# Fitting a helical minibinder to the sheet of an HMA domain

An exposed β-sheet poses an awkward chemical problem: greasy side chains lie next to polar and charged ones, so a binder has to cover the former without leaving the latter short of water or hydrogen-bond partners. Here the sheet belongs to an HMA domain-containing protein from Calidithermus, and the binder is a 76-residue helical miniprotein.

Target sequence: MSALSRIKRIIVTLSGPNLKAAQLERLRAELEALPGVIGAFISAQTEMAHVVFDSERIKWAQIQKRLEEAGLEVKTLGLGGEHLDPLRAQGA

Starting binder: SKKEKEVRKLLRQLVKKLKSLDSEEEKKKALAEYLKKIKKVAEGDEEAEKILLEFLKNFAEINPEYAEVIKAFLSQ

The predicted pose of the binder on its target:
Amino acid sequence: MSALSRIKRIIVTLSGPNLKAAQLERLRAELEALPGVIGAFISAQTEMAHVVFDSERIKWAQIQKRLEEAGLEVKTLGLGGEHLDPLRAQGA
Amino acid sequence: SKKEKEVRKLLRQLVKKLKSLDSEEEKKKALAEYLKKIKKVAEGDEEAEKILLEFLKNFAEINPEYAEVIKAFLSQ
């Protein structure tokens, strides 16, 4: 139970003026370099980010901040604002 | 294009649906049903088809338990 609840999988929508593939690939690599991020996939085609992370090492808010610093708007899917909700942070 | 936007909308709805379901059986069923619907919407539009394929690739990477269902769908 607790080991599975540590690993979170989040899918969010992205928007912004700089949603360009080359910039997103660099951002993807930067996210994967953060301690606690296990995998990151960012796509201009889907306008989504898929992130897997260890919630004991990094919080979603830190990942979201890095995305916003790159000029992207991040929107959660369907359940209102997601800003450290443990149930949503566990992912699908 | 309108098909591209509709595919993205349906993909967002799929993600919301999967988050709302409790059992793996319900999730696999919903995934199969949504993918069939999205494929029909994207059919004939190369860019819309690319969006679906990119989503499935990324989804399978972070949700490996669905990789075989996705692979089977793609082989149709």
């Amino acid at each position: 139970m607790s080991a599975l609840s540590r690993i979170k999988r989040i899918i969010v929508t992205l928007s912004g003026p700089n949603l360009k593939a080359a910039q997103l690939e660099r951002l993807r690599a930067e996210l994967e370099a953060l301690p606690g991020v296990i995998g990151a996939f960012i796509s201009a085609q889907t306008e989504m980010a898929h992130v897997v992370f260890d919630s004991e090492r990094i919080k979603w808010a830190q990942i979201q901040k890095r995305l916003e610093e790159a000029g992207l708007e991040v929107k959660t899917l369907g359940l209102g604002g997601e800003h450290l909700d443990p149930l949503r942070a566990q992912g699908a | 294009s309108k098909k591209e936007k509709e595919v993205r909308k349906l993909l967002r709805q799929l993600v919301k649906k999967l988050k709302s379901l409790d059992s793996e059986e319900e999730k696999k069923k919903a995934l199969a049903e949504y993918l069939k619907k999205i494929k029909k919407v994207a059919e004939g539009d190369e860019e819309a088809e690319k969006i679906l394929l990119e989503f499935l690739k990324n989804f399978a990477e972070i949700n490996p338990e669905y990789a075989e269902v996705i692979k089977a769908f793609l082989s149709q």

At the start, binder helix 1 lies against target Ile11, Thr13, Met48 and Leu77 and reaches Glu47. Helix 3 runs from the target's Gln45–Thr46 loop across its His50, Phe41 and Val52.

Every structure and outcome below is computed, and none has been tested at the bench. Each variant is compared with the parent sequence, meaning the best design so far, and its changes are carried forward only where stated.

## Variant 1: K16N, K27H, E65D

Binder Lys16 in helix 1 rests on target Leu77 and Gly78, Lys27 in helix 2 has no regular partner, and Glu65 in helix 4 forms a salt bridge with target Arg9. When these changes are introduced, the predicted complex is essentially no different, so the parent sequence stays.

Asn16 keeps the contact with target Leu77 and hydrogen-bonds to the Gly78 backbone, while His27 and Asp65 only graze target Pro86 and Arg88, respectively. The lost salt bridge is probably either minor or compensated for.

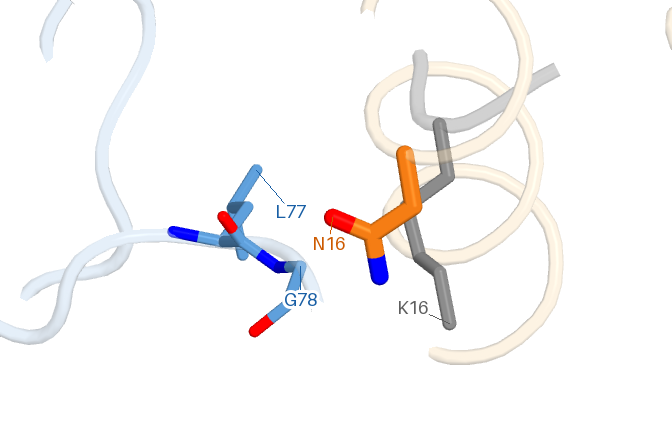
K16N beside target Leu77 and Gly78, with the old side chain gray, the new one orange and target residues blue. Each close-up shows one of several predicted models, with close polar atoms joined by dashes; some don't hold up in repeat predictions, and the text doesn't count them.

## Variant 2: E61A

Binder Glu61 in helix 3 lies against target Phe41. Owing to E61A, the modelled complex strengthens, and this becomes the parent sequence.

Ala61 touches the same ring. A likely explanation is that a methyl group provides nonpolar contact without the cost of partly desolvating a carboxylate. Alanine also favors helix formation.

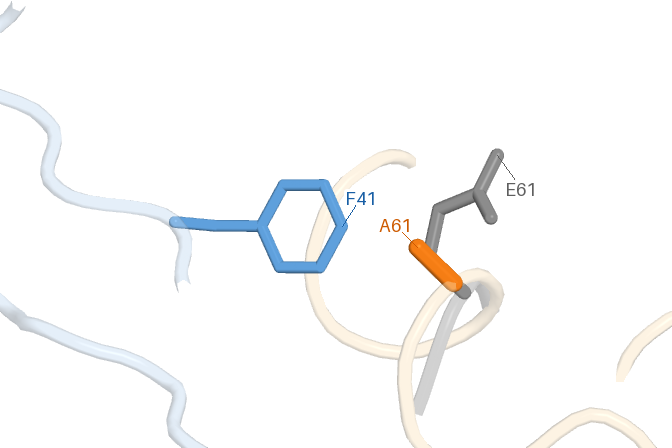
E61A next to target Phe41.

## Variant 3: R8N

Binder Arg8 in helix 1 lies along target Glu47, forms a salt bridge with it and hydrogen-bonds to the backbone of target Gln45. When R8N is applied, contact with the target is predicted to weaken sharply.

The binder can no longer be placed reliably, so its new contacts are unknown. Asparagine is neutral and much shorter, and presumably cannot serve both of arginine's partners.

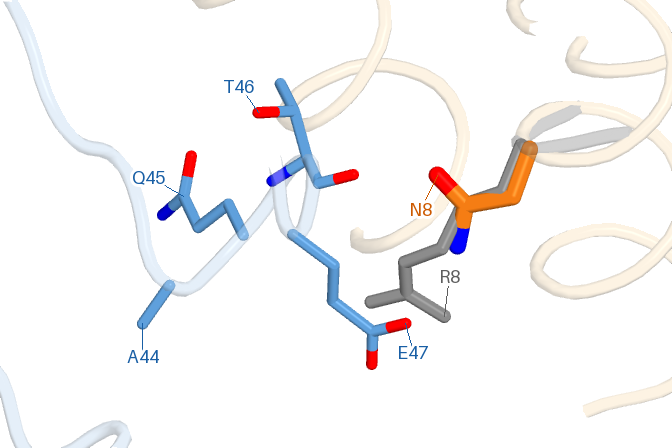
R8N superimposed on the parent pose, near target Gln45, Thr46 and Glu47.

## Variant 4: L11A, R12E, E65D

In binder helix 1, Leu11 brushes target Met48, and Arg12 covers target Thr13, Met48 and Leu77. Binder Glu65 pairs with target Arg9. In the presence of these changes, predicted binding appears greatly diminished.

No trustworthy binding geometry emerges. Glutamate may suit that largely nonpolar patch poorly, and alanine may remove support within the binder, but their effects cannot be separated.

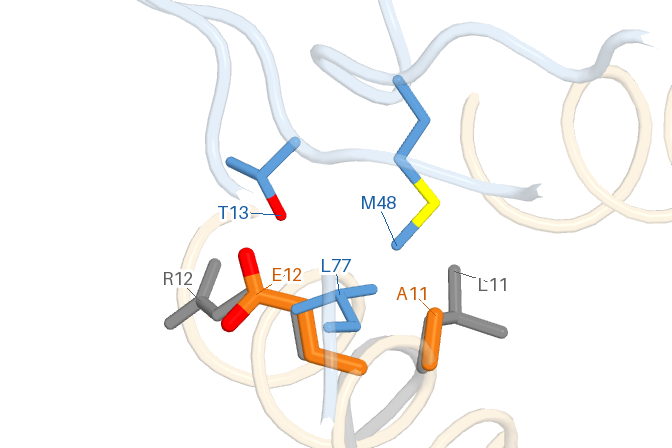
R12E and L11A overlaid on the parent pose, with target Thr13, Met48 and Leu77.

## Variant 5: R12L, I62M, E65K

Binder Ile62 in helix 3 nestles among target Ile11, Phe41, His50 and Val52, and its backbone hydrogen-bonds to target Arg9. Binder Arg12 covers the patch around target Met48, and Glu65 pairs with target Arg9. When the changes are introduced, the predicted complex is far weaker.

Its arrangement is too uncertain to read contacts from. Methionine might fit the sheet poorly, lysine might repel target Arg9, or the loss of binder Arg12 might be enough alone.

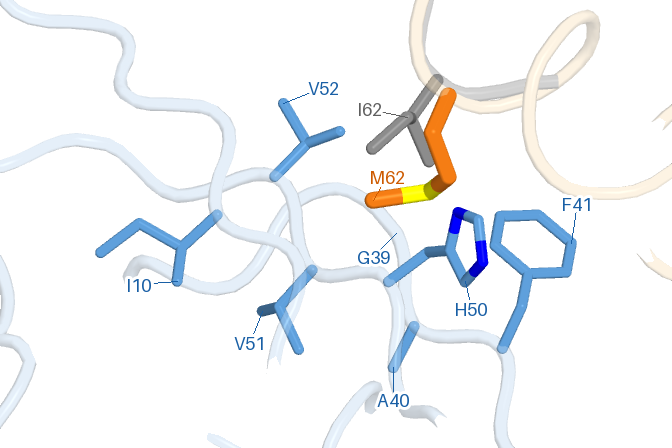
I62M placed on the parent pose, among target residues including Phe41, His50 and Val52.

## Variant 6: K19Q, E54K, A61S

Binder Lys19 in helix 1 hydrogen-bonds to the backbone of target Leu77. In helix 3, Glu54 meets target Ser43 and Thr46, and Ala61 meets target Phe41. Owing to these changes, the modelled complex weakens greatly.

Gln19 loses the hydrogen bond and only skims target Leu77 to Leu79, His83 and Leu84. Lys54 and Ser61 keep their predecessors' neighbors, so the contacts explain little. The charge reversal, or a hydroxyl against the aromatic ring, could contribute.

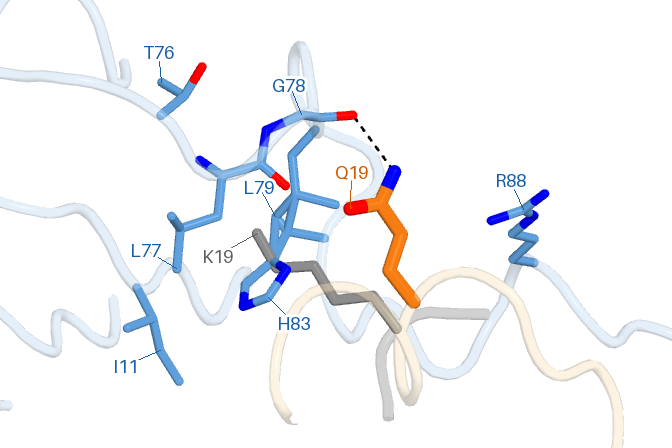
K19Q with target residues including Leu77, Gly78, Leu79 and His83.

## Variant 7: R8Y

Binder Arg8 links target Glu47 and the Gln45 backbone. When R8Y is applied, contact with the target is expected to weaken severely.

The binder's position becomes uncertain. Since both a small amide and a large aromatic fare badly here, the position probably needs arginine's combination of charge, reach and hydrogen-bond donors.

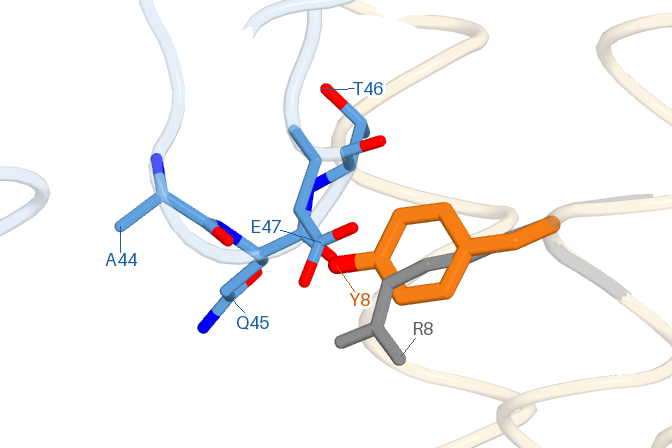
R8Y superimposed on the parent pose, beside target Ala44 through Glu47.

## Variant 8: V15H, E54S, E65L

Binder Val15 in helix 1 sits against target Ile11 and Leu77, Glu54 against target Ser43 and Thr46, and Glu65 opposite target Arg9. In the presence of these changes, computed binding appears much diminished.

There is no dependable pose to inspect. A larger, polar histidine between aliphatic side chains is a plausible culprit, although the short serine could also give up useful contact.

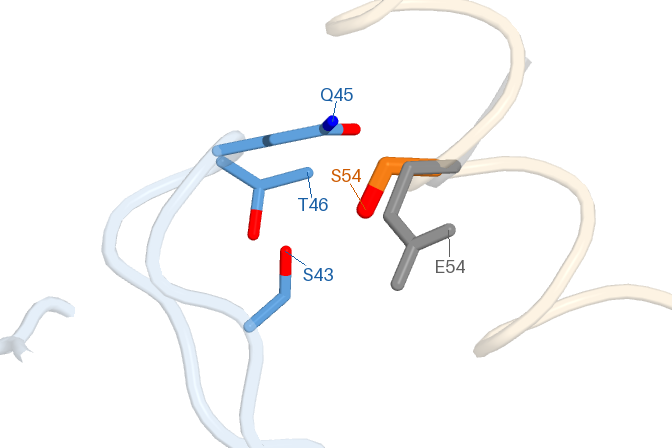
E54S overlaid on the parent pose, with target Ser43, Gln45 and Thr46.

## Variant 9: K50S, I51Y, N63H

In binder helix 3, Lys50 grazes target Gln45, and Ile51 leans on target Gln45 and Thr46. Asn63, in the following loop, lightly touches target Arg9. When these changes are introduced, the predicted complex is much weaker.

The binder finds no well-defined position. Tyrosine may be too bulky beside the target loop, but this variant does not isolate it.

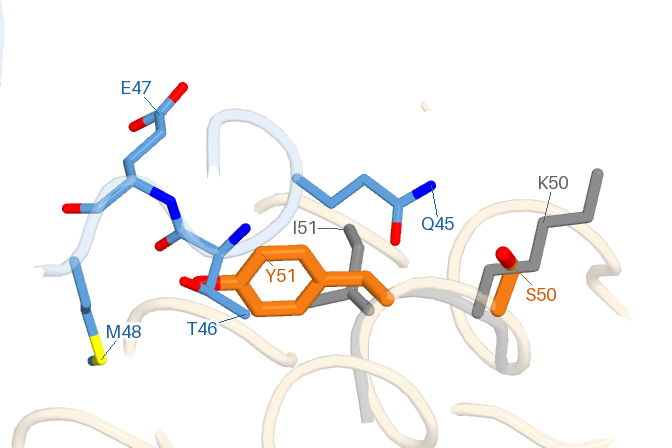
I51Y and K50S placed on the parent pose, near target Gln45 through Met48.

## Variant 10: R12F

Binder Arg12 stretches over target Thr13, Met48 and Leu77. Owing to R12F, the modelled complex weakens.

Phe12 retains target Thr13 and Leu77 but loses Met48. In this parent sequence, a rigid ring may follow the surface less well than arginine's long, flexible chain.

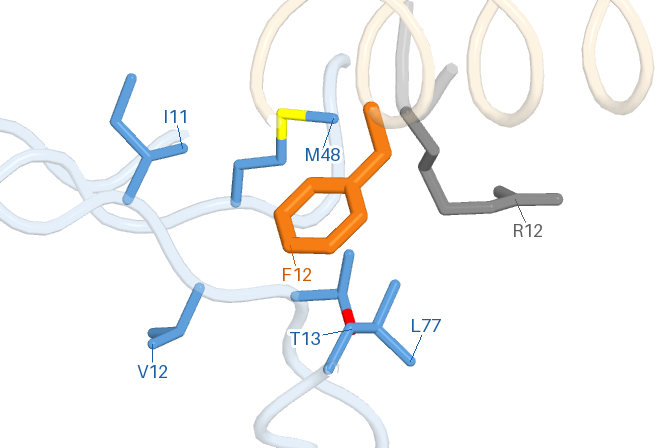
R12F with target residues including Thr13, Met48 and Leu77.

## Variant 11: L11V, V15F, E54Q

Binder Leu11 just reaches target Met48, Val15 contacts target Ile11 and Leu77, and Glu54 contacts target Ser43 and Thr46. When these changes are applied, contact with the target is predicted to weaken drastically.

No reliable docking results. Phenylalanine could overfill valine's space and push helix 1 off the sheet, though either accompanying change could also be responsible.

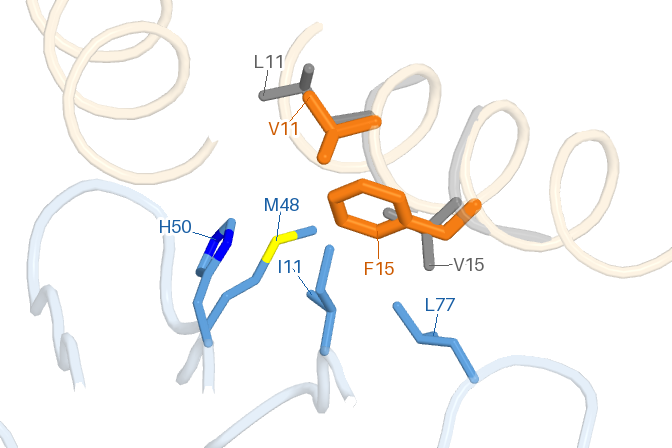
V15F and L11V superimposed on the parent pose, with target Ile11, Met48, His50 and Leu77.

## Variant 12: K50M

Binder Lys50 makes only glancing contact with target Gln45. In the presence of K50M, predicted binding appears diminished.

Met50 has no consistent target partner. Losing so faint a contact hardly explains the result, which may instead reflect charge or solvation at the interface rim.

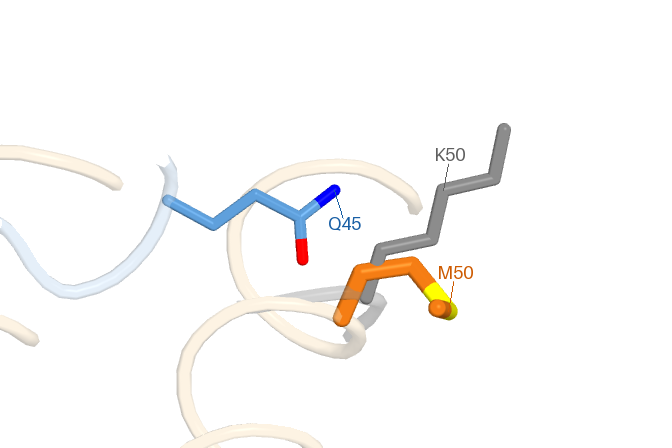
K50M near target Gln45.

## Variant 13: R12L

Leucine now replaces binder Arg12 with no other change, opposite target Thr13, Met48 and Leu77. When R12L is introduced, the computed complex is far weaker.

Leu12 holds only target Thr13, suggesting that hydrophobicity cannot make up for a poor fit in this parent sequence. This change could have sufficed for the drop in variant 5, which therefore says little about I62M or E65K.

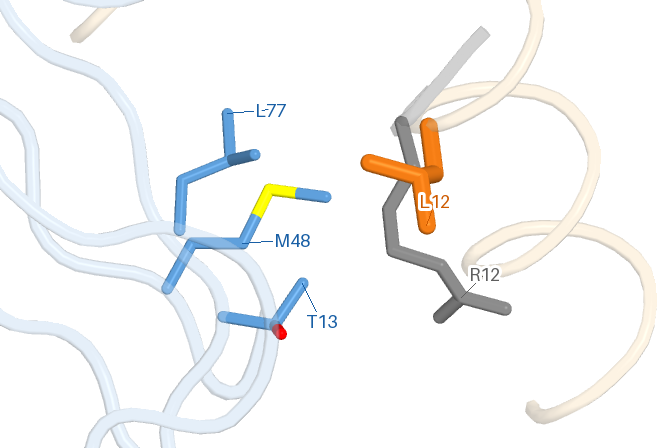
R12L facing target Thr13, Met48 and Leu77.

## Variant 14: E65R

This change reverses the charge of binder Glu65, the salt-bridge partner of target Arg9. With E65R, the modelled complex stays about as strong as before, and the parent sequence is retained.

Arg65 makes no lasting target contact. As in variant 1, the bridge seems dispensable, perhaps because an exposed ion pair gains little over hydration.

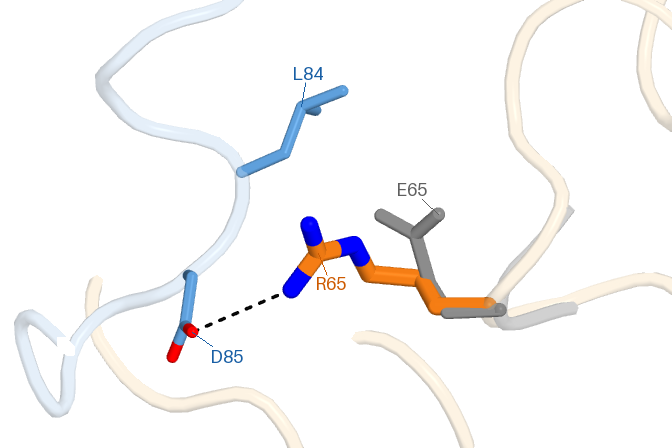
E65R with target Leu84 and Asp85, the old binder overlaid on the new pose.

## Variant 15: K19S, E24L, I62T

Binder Lys19 bonds to the target Leu77 backbone, Glu24 in helix 2 has no regular target partner, and Ile62 sits among target Ile11, Phe41, His50 and Val52. When these changes are applied, contact with the target is predicted to strengthen. All three join E61A in the parent sequence.

Thr62 gives up target Ile11 but keeps the other neighbors and the backbone hydrogen bond to target Arg9. Ser19 only brushes target Leu77 to Leu79, and Leu24 makes no persistent contact. Elsewhere, binder Glu54 gains a hydrogen bond to target Ser43, while binder Lys16 leaves target Leu77 and binder Glu65 loses its salt bridge.

Threonine is β-branched like isoleucine but smaller, which may let helix 3 settle differently. Still, no single change can take the credit.

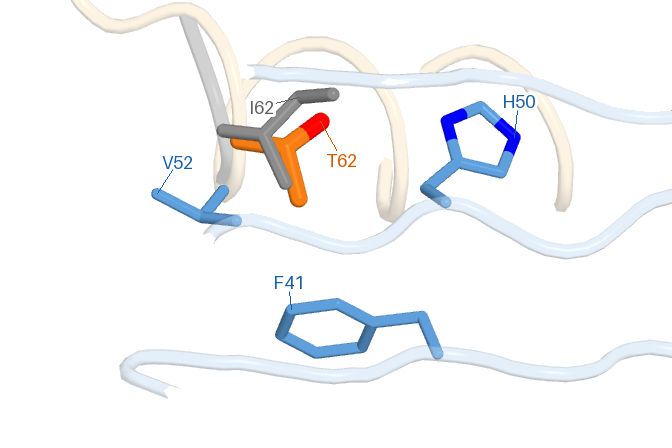
I62T with target Phe41, His50 and Val52, the old binder overlaid on the new pose.

## Variant 16: R12V

In the current parent sequence, binder Arg12 contacts target Thr13 and Leu77 but no longer Met48. In the presence of R12V, predicted binding appears largely unaffected, and arginine stays.

Val12 touches only target Leu77. Arginine may contribute less in this background, or compact valine may fit where leucine and phenylalanine do not. Because the parent sequences differ, both readings remain open.

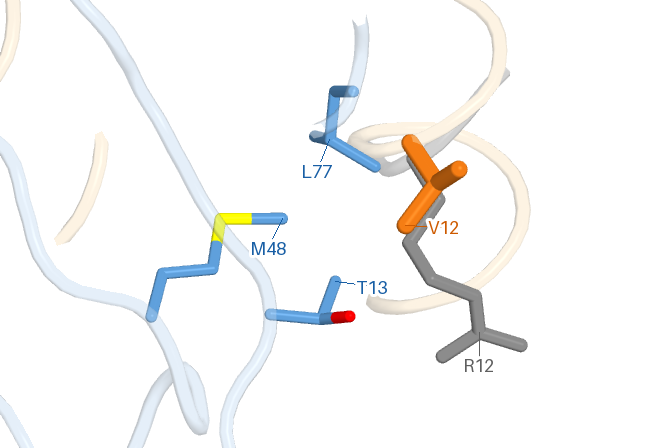
R12V beside target Thr13, Met48 and Leu77.

## Variant 17: N63Y

Binder Asn63 sits in a loop, in slight contact with target Arg9. When N63Y is introduced, the predicted complex is about the same, so the change is not kept.

Tyr63 lies against target Arg9, Ile11 and Leu79 and hydrogen-bonds to the Arg9 and Leu79 backbones. Binder Val15, Lys16 and Thr62 gain packing with target Leu79, Leu77 and Arg9, respectively, but Thr62 leaves target Phe41. The gains may be offset by that loss or by the cost of desolvating backbone groups.

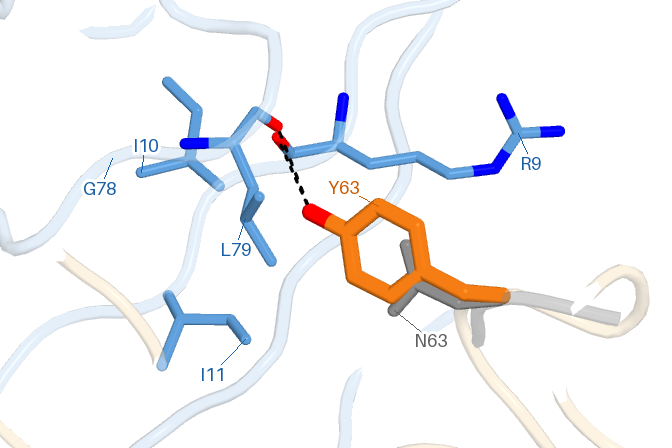
N63Y with target residues including Arg9, Ile11 and Leu79, the old binder overlaid on the new pose.

## What this target wants from a binder

The best design is variant 15, which carries K19S, E24L, E61A and I62T. It is predicted to bind better than the starting design, and its interface is modelled with confidence.

Final binder: SKKEKEVRKLLRQLVKKLSSLDSLEEKKKALAEYLKKIKKVAEGDEEAEKILLEFLKNFAATNPEYAEVIKAFLSQ

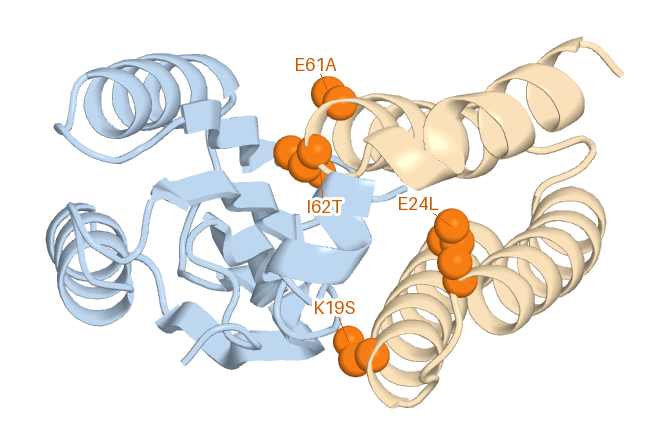
The whole final complex, with the target pale blue, the binder pale orange and side chains that differ from the start as orange spheres.

The predictions favor arginine at binder position 8, where it engages target Glu47 and the Gln45 backbone, and compact side chains over the sheet. Alanine is preferred to glutamate at position 61 against target Phe41, the only gain traced to a single change. Thr62 suits the patch around target His50 and Val52, at least alongside Ser19 and Leu24.

Binder Val15 covers target Ile11 and Leu77, while binder Ile51 and Glu54 meet the target's Ser43-to-Thr46 stretch. Bulkier residues at 15 or 51 and replacements at 54 look risky, although they appear only in combinations. Binder Phe55, Asn58 and Phe59 surround target His50 but are never varied, and binder Lys27 meets target His83 in the final model.

The predictions argue against asparagine or tyrosine at binder position 8, methionine in place of Lys50, and leucine or phenylalanine at 12, though valine is tolerated there in the final background. They show little reward for a salt bridge from position 65 or extra contacts from position 63, suggesting that fit over the sheet matters more than the sheer amount of contact.